# A nanobody against a helical surface of a mechanosensitive channel protein

The surface this nanobody covers is formed by two helical stretches of a mechanosensitive ion channel family protein from Novosphingobium, where charged side chains lie among small and aliphatic ones. All structures and binding outcomes here come from computation; none has been measured.

Target sequence, possibly a single domain: MAGSLKKLTYGDSEGRIVLPVGVAYGSEPEKVRKLLADIAVSHEKVLGDPPPRVVIDTLGDNAINLNLLCFLGDVNQRMTVRSDLYFAIIKALDEVGISIPYPQRELWLHDARMPQAAKDL

Starting nanobody: QVQLAESGGGLVQPGGSLRLSCSASGGDGEIHIMGWYRQAPGKQRELVASIFMASPSFTNYADSVKGRFTISRDNVEKRVYLEMNNLKPEDTAVYYCNAIRDGTKYWGQGTQVTVSS

Here is the predicted structure of the unmutated complex.
Amino acid sequence: MAGSLKKLTYGDSEGRIVLPVGVAYGSEPEKVRKLLADIAVSHEKVLGDPPPRVVIDTLGDNAINLNLLCFLGDVNQRMTVRSDLYFAIIKALDEVGISIPYPQRELWLHDARMPQAAKDL
Amino acid sequence: QVQLAESGGGLVQPGGSLRLSCSASGGDGEIHIMGWYRQAPGKQRELVASIFMASPSFTNYADSVKGRFTISRDNVEKRVYLEMNNLKPEDTAVYYCNAIRDGTKYWGQGTQVTVSS
Repeated sequence: MAGSLKKLTYGDSEGRIVLPVGVAYGSEPEKVRKLLADIAVSHEKVLGDPPPRVVIDTLGDNAINLNLLCFLGDVNQRMTVRSDLYFAIIKALDEVGISIPYPQRELWLHDARMPQAAKDL
Repeated sequence: QVQLAESGGGLVQPGGSLRLSCSASGGDGEIHIMGWYRQAPGKQRELVASIFMASPSFTNYADSVKGRFTISRDNVEKRVYLEMNNLKPEDTAVYYCNAIRDGTKYWGQGTQVTVSS
């Protein structure tokens, strides 16, 4: 066994990726969960076993924050698959009318000064 | 339980065309994605094309079929079509309809497509 102290650059044949997705309050979390899981499973590089999972991570100030967790057969594809999935997720959420919210900018600016995390889209 | 029924396979000469059809029935819940896979003898099942059932512009194709095959859908009837043009002997395979619901892939029985003179 190569108990190498350095990471093997071609050793991983599987890898988990995590895609955070925030949706507006008022959205149906179960509908979002099913949609995200279906999008992930449809990608040819995403393993169906273990199946993709969607969990609520946090209930944030302006969003229900979900995590899509899925596994790849080839970790070297992580960046491409992540990008592909985000493009598909954004398109699908738009098509079914589910909003990805931002903080209420005018309300925050009138009431308090604080860093504007929402402009880091 | 989603049940899928394929039709439209057959024998065709190289350069010819076929149109596959698939309908989904049974079970409750939203089918978000449908598509087609194919399996040639001795090979693994591979994606041919998939489509988001709410939007026909959201499609994915295998590189080997781009420009020759077109997937389309009827979301009301939960039906998808695969128009296959300029068929080549390499396209010979059993074609399986696929539907995805709640993270699970469902498969049809398959329809044979044979491209041979």

Numbering is sequential along each chain and follows no antibody scheme. Initially, the binder's CDR1 and CDR3 loops cover the target's Lys34 to Ser42, while CDR2 reaches Leu35 and the stretch from Ala88 to Val96. Each round mutates the working design, the best so far, and is compared with it.

## Round 1: positions 55 and 101

When you put serine 55 to alanine and arginine 101 to glutamine into the binder, predicted affinity rises. Ala55 in CDR2 rests against the target's Glu95 as serine did, and position 101 in CDR3 still only grazes the target's Asp38. Next door, the binder's Asp102 gains a salt bridge to the target's Arg33. That may explain the gain, but neither mutation can be credited alone. Both are carried forward.

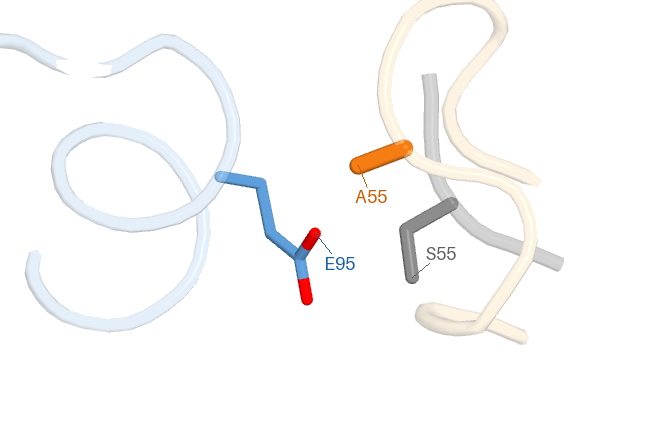
Serine 55 to alanine beside Glu95, with the old side chain in gray, the new one in orange and the target in blue. Each close-up shows one of several predicted models, with close polar atoms joined by dashes; only those that persist from model to model count as bonds in the text.

## Round 2: positions 100 and 101

The variant with isoleucine 100 to tyrosine and glutamine 101 to histidine shows greatly reduced predicted binding. Ile100 in CDR3 lies against the target's Asp38, Val41 and Ser42, whereas Gln101 is peripheral. The variant cannot be placed reliably, so crowding by the tyrosine ring is only a guess. Both mutations are dropped.

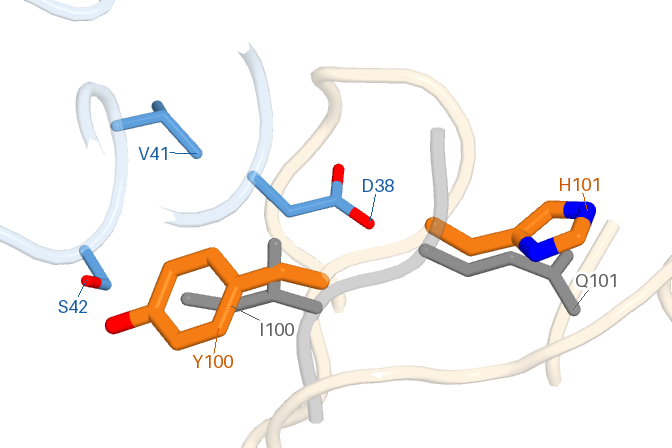
Isoleucine 100 to tyrosine and glutamine 101 to histidine, with the target's Asp38, Val41 and Ser42.

## Round 3: position 33

Introduced into the working design, isoleucine 33 to glycine produces a large loss in modelled binding. Ile33 in CDR1 touches the target's Ser42, and without it no dependable complex emerges. Glycine removes the side chain and frees the backbone, either of which could unsettle the loop. Isoleucine stays.

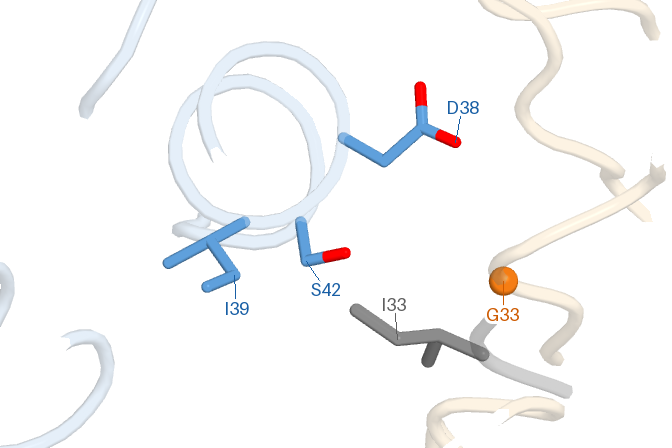
Isoleucine 33 to glycine, with the target's Asp38, Ile39 and Ser42.

## Round 4: positions 30 and 100

With glutamate 30 to tyrosine and isoleucine 100 to tryptophan, expected affinity falls steeply. Glu30 in CDR1 only brushes the target's Lys31 and Asp38, so I suspect the large indole at the more engaged position 100. The binding mode is too uncertain to check this, and the pair is discarded.

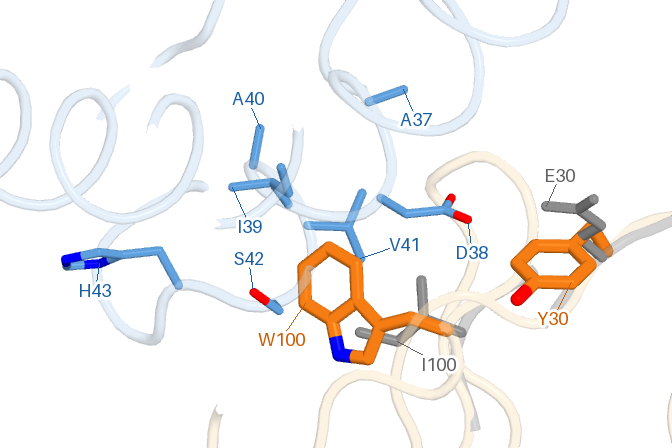
Isoleucine 100 to tryptophan and glutamate 30 to tyrosine, laid onto the earlier design's pose, with target residues Ala37 through His43.

## Round 5: positions 33 and 103

The variant carrying isoleucine 33 to tyrosine and glycine 103 to alanine shows greatly improved predicted binding. Where isoleucine reached only the target's Ser42, Tyr33 spans Asp38, Ile39 and Ser42. Ala103 keeps glycine's backbone hydrogen bond to Asp38, and the binder's Phe58 picks up the target's Ala92.

The ring's broader coverage of the helix is an attractive explanation, though alanine may also stiffen CDR3, and the two effects are not separated. This becomes the working design.

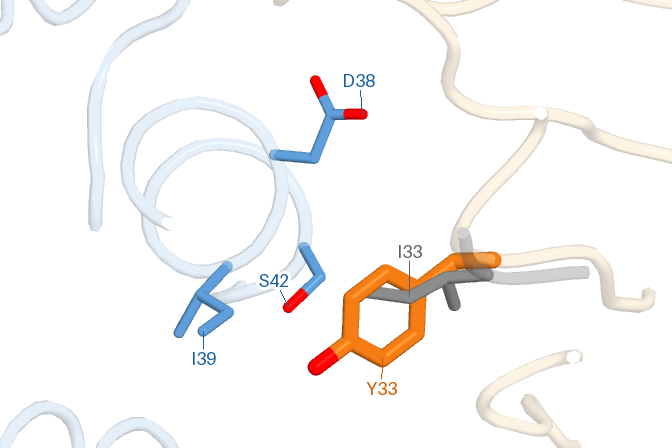
Isoleucine 33 to tyrosine, with the target's Asp38, Ile39 and Ser42.

## Round 6: positions 58 and 102

Together, phenylalanine 58 to glutamate and aspartate 102 to glutamate produce a large loss in computed binding, with no trustworthy placement. Phe58 in CDR2 covers the target's Ala88, Lys91 and Ala92, a mostly nonpolar seat that should suit a carboxylate poorly. Asp102 pairs with the target's Arg33, leans on Lys34 and bonds through its backbone to Asp38, so extra length could matter too. Neither mutation is kept.

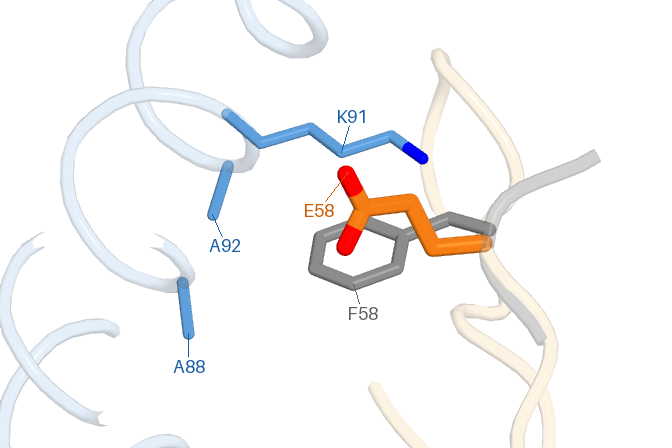
Phenylalanine 58 to glutamate, laid onto the earlier design's pose, with the target's Ala88, Lys91 and Ala92.

## Round 7: position 105

When you put lysine 105 to tryptophan into CDR3, predicted affinity drops sharply. Tryptophan keeps lysine's contact with the target's Val41 and adds a hydrogen bond to its backbone. However, the binder's framework Leu47 loses the target's Glu44, and Asp102 loses Lys34. The bulky ring may shift the whole nanobody, at a cost that outweighs the local gain. Lysine stays.

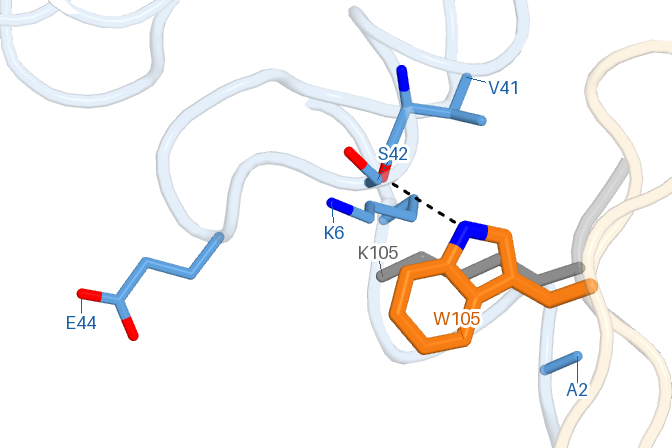
Lysine 105 to tryptophan, with the target's Ala2, Lys6, Val41, Ser42 and Glu44.

## Round 8: positions 54 and 57

The variant with alanine 54 to proline and serine 57 to arginine shows essentially unchanged predicted binding. The original CDR2 residues only skim the target's Val96 and Lys91, respectively. Pro54 now sits against Val96, and Arg57 forms a salt bridge with Glu95. Meanwhile, the binder's Phe58 trades Ala88 and Ala92 for Glu95, so gains and losses plausibly cancel. The working design stands.

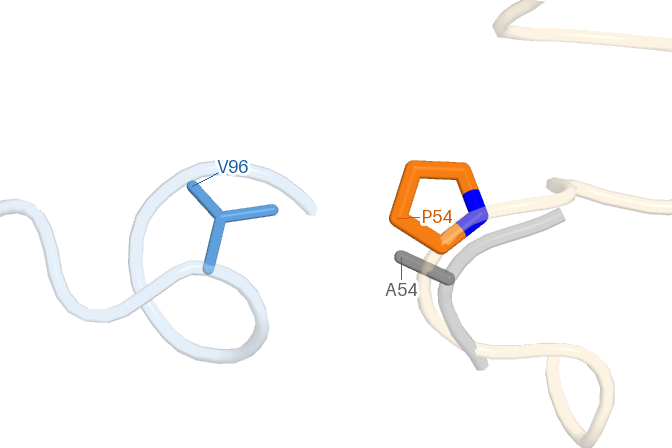
Alanine 54 to proline beside the target's Val96.

## Round 9: positions 55 and 102

Introduced into the working design, alanine 55 to leucine and aspartate 102 to methionine produce a severe loss in modelled binding. The complex is too uncertain to read. Methionine cannot make aspartate's salt bridge to the target's Arg33, and leucine brings nonpolar bulk to where alanine meets Glu95. Either could be responsible, and both are dropped.

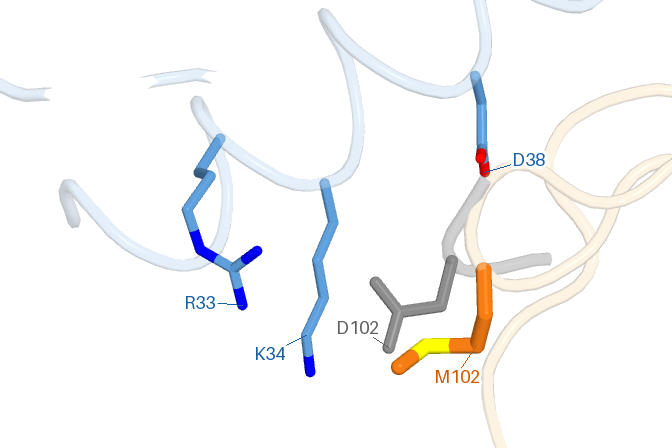
Aspartate 102 to methionine, with the target's Arg33, Lys34 and Asp38.

## Round 10: position 100

With isoleucine 100 to leucine alone, expected affinity falls a long way. Leucine retains the target's Val41 and Ser42 but loses Asp38. Since these side chains are isomers, shape is the likely issue: isoleucine branches nearer the backbone and apparently fits this helix more closely. That would also be consistent with the earlier aromatic variants. Ile100 remains.

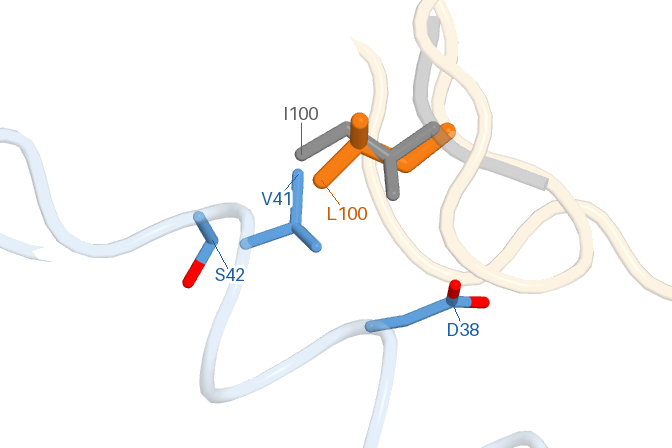
Isoleucine 100 to leucine, with the target's Asp38, Val41 and Ser42.

## Round 11: positions 33 and 55

The variant combining tyrosine 33 to asparagine and alanine 55 to tyrosine shows much weaker predicted binding and no convincing docked arrangement. Asparagine is probably too small to cover the target's Asp38, Ile39 and Ser42 as Tyr33 does, while a ring at 55 may crowd Glu95. The blame cannot be divided here, and the pair is set aside.

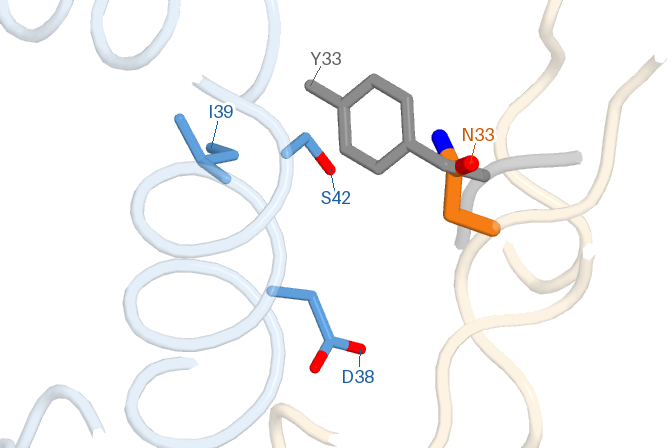
Tyrosine 33 to asparagine, with the target's Asp38, Ile39 and Ser42.

## Round 12: position 32

In CDR1, histidine 32 to asparagine produces a large loss in computed binding. Asparagine preserves the hydrogen bond to the target's Asp38 and the packing on Leu35 and Asp38, losing only Lys34. So small a contact change hardly explains the result, though it suggests that the imidazole offers more than a hydrogen bond. Histidine stays.

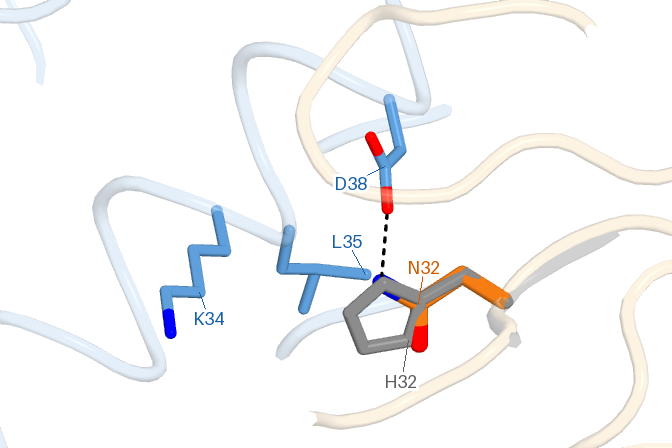
Histidine 32 to asparagine, with the target's Lys34, Leu35 and Asp38.

## Round 13: position 55

When you put alanine 55 to arginine into the binder, predicted affinity falls heavily. Despite the complementary charge, arginine makes no salt bridge with the target's Glu95 and scarcely reaches it. The binder's Pro56 meets Glu95 instead, while Phe58 loses Ala88 and Asp102 loses Lys34. There seems to be too little room for a long side chain, so alanine remains.

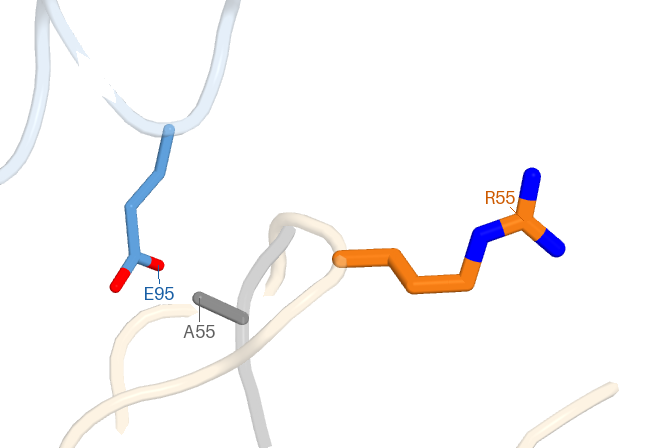
Alanine 55 to arginine beside the target's Glu95.

## Round 14: position 55

The alanine 55 to serine variant shows improved predicted binding. Serine keeps alanine's packing on the target's Glu95 and adds a hydrogen bond, and the binder's Phe52 now reaches Glu95 too. A hydroxyl plausibly satisfies the carboxylate with little added bulk, and the mutation is kept.

This restores the starting residue, which originally made no such bond. Round 1's gain may therefore have come from Gln101, or serine's value may depend on the mutations made since.

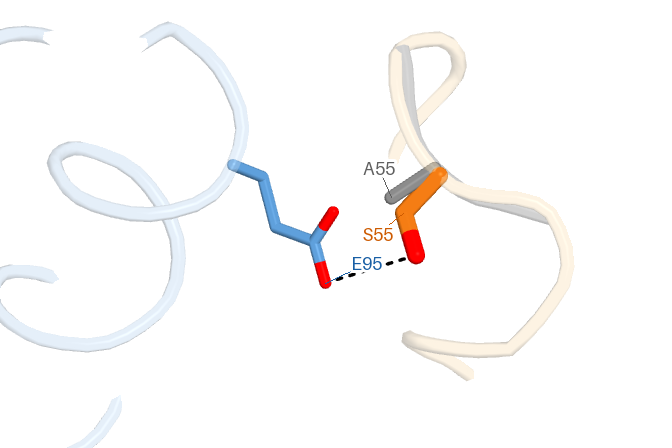
Alanine 55 to serine beside the target's Glu95.

## Round 15: position 58

Introduced into the working design, phenylalanine 58 to tryptophan produces a loss in modelled binding. Both rings cover the target's Ala88, Lys91 and Ala92, but with tryptophan the binder's framework Tyr37 loses its hydrogen bond and packing with the target's Glu44. The larger ring may tilt the nanobody away from that loop residue. Phe58 is retained.

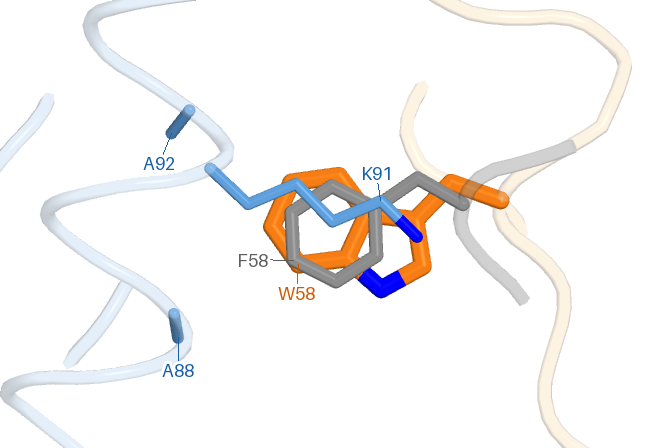
Phenylalanine 58 to tryptophan, with the target's Ala88, Lys91 and Ala92.

## Round 16: positions 54 and 100

With alanine 54 to serine and isoleucine 100 to histidine, expected affinity drops steeply, and the binder finds no reliable position. Ala54 lies at the fringe, near the target's Glu95 and Val96. Given the leucine result, the likelier cause is losing isoleucine's fit against Asp38, Val41 and Ser42. Neither mutation goes forward.

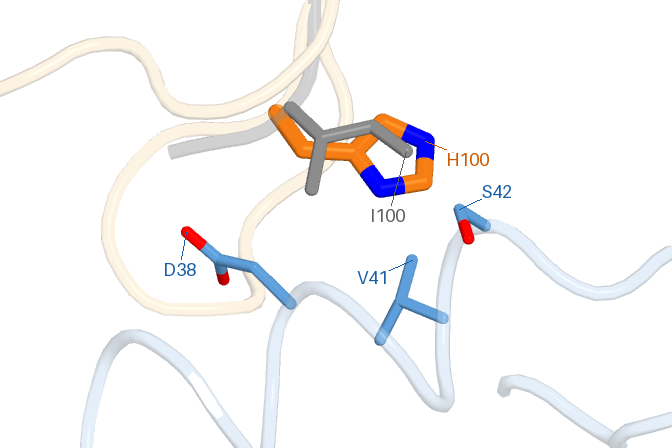
Isoleucine 100 to histidine, laid onto the earlier design's pose, with the target's Asp38, Val41 and Ser42.

## Round 17: position 33

The single tyrosine 33 to asparagine variant shows greatly reduced predicted binding, with no credible complex. Presumably the small amide cannot replace a ring lying across the target's Asp38, Ile39 and Ser42. This mutation could thus account for round 11 by itself, so that round says little about tyrosine at 55. Tyr33 stays.

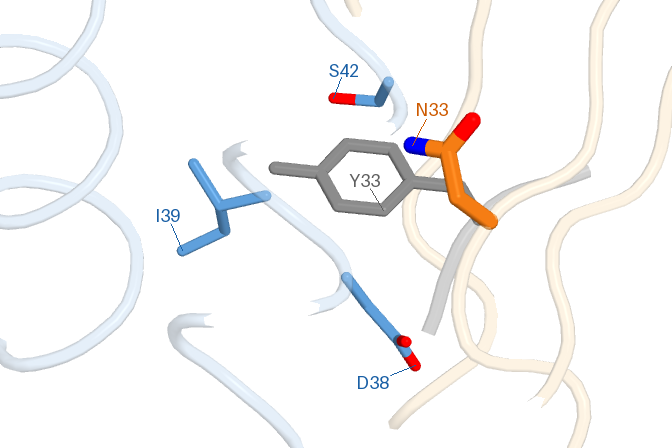
Tyrosine 33 to asparagine, with the target's Asp38, Ile39 and Ser42.

## Round 18: positions 30 and 32

Together, glutamate 30 to alanine and histidine 32 to tyrosine produce a large loss in computed binding, leaving the orientation unresolved. Glu30 hardly meets the target's Asp38, whereas His32 hydrogen-bonds to it and rests on Leu35. Losing histidine's particular size and bonding geometry is the likelier cause, though it is not isolated. Both mutations are dropped.

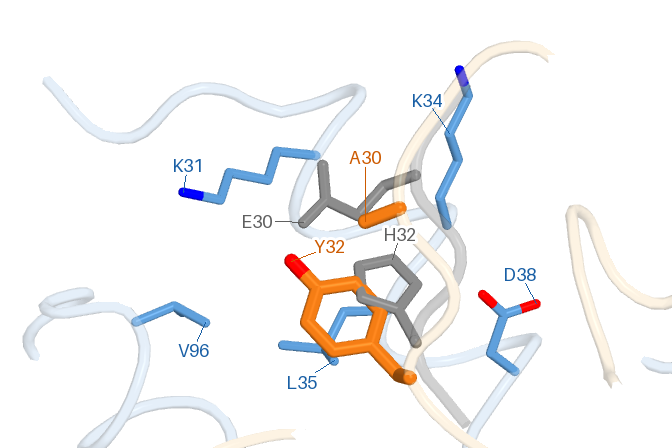
Histidine 32 to tyrosine and glutamate 30 to alanine, with the target's Lys31, Lys34, Leu35, Asp38 and Val96.

## The final design

The best design overall comes from round 14. It differs from the start by Tyr33, Gln101 and Ala103, is predicted to bind far better, and has a confidently modelled interface.

Final nanobody: QVQLAESGGGLVQPGGSLRLSCSASGGDGEIHYMGWYRQAPGKQRELVASIFMASPSFTNYADSVKGRFTISRDNVEKRVYLEMNNLKPEDTAVYYCNAIQDATKYWGQGTQVTVSS

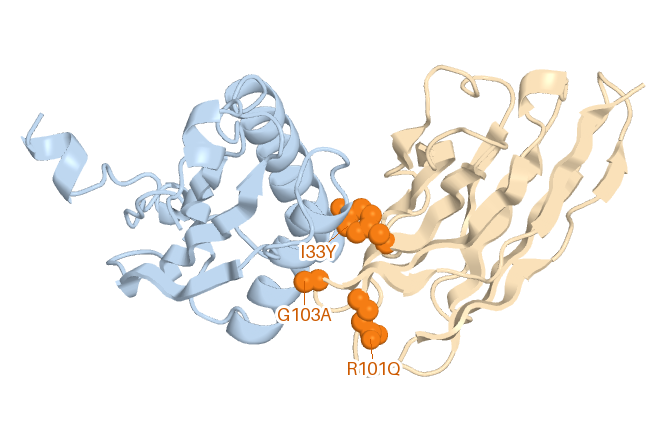
The whole final complex, with the target in pale blue, the binder in pale orange and side chains that differ from the start as orange spheres.

## What this target wants

The predictions favor a close fit around the target's Asp38, which takes hydrogen bonds from the binder's His32 and the backbone of residues 102 and 103. Alongside it, they favor tyrosine's broad ring at binder position 33 and isoleucine's particular branching at 100. The binder's Asp102 supplies a negative charge for the target's Arg33, although it is never mutated alone, and Lys105 rests on Val41.

On the other helical stretch, the models favor phenylalanine at binder position 58, over the target's Ala88, Lys91 and Ala92, and a small hydrogen-bond donor at 55, facing Glu95. The binder's Phe52 links the two stretches, and its framework Tyr37 and Leu47 hold the target's Glu44; these three are untested.

The predictions argue against shrinking binder residue 33, replacing His32 or Ile100 even conservatively, and adding bulk at 55, 58 or 105. In these models, a new hydrogen bond or salt bridge brings no benefit when contacts elsewhere are lost along with it.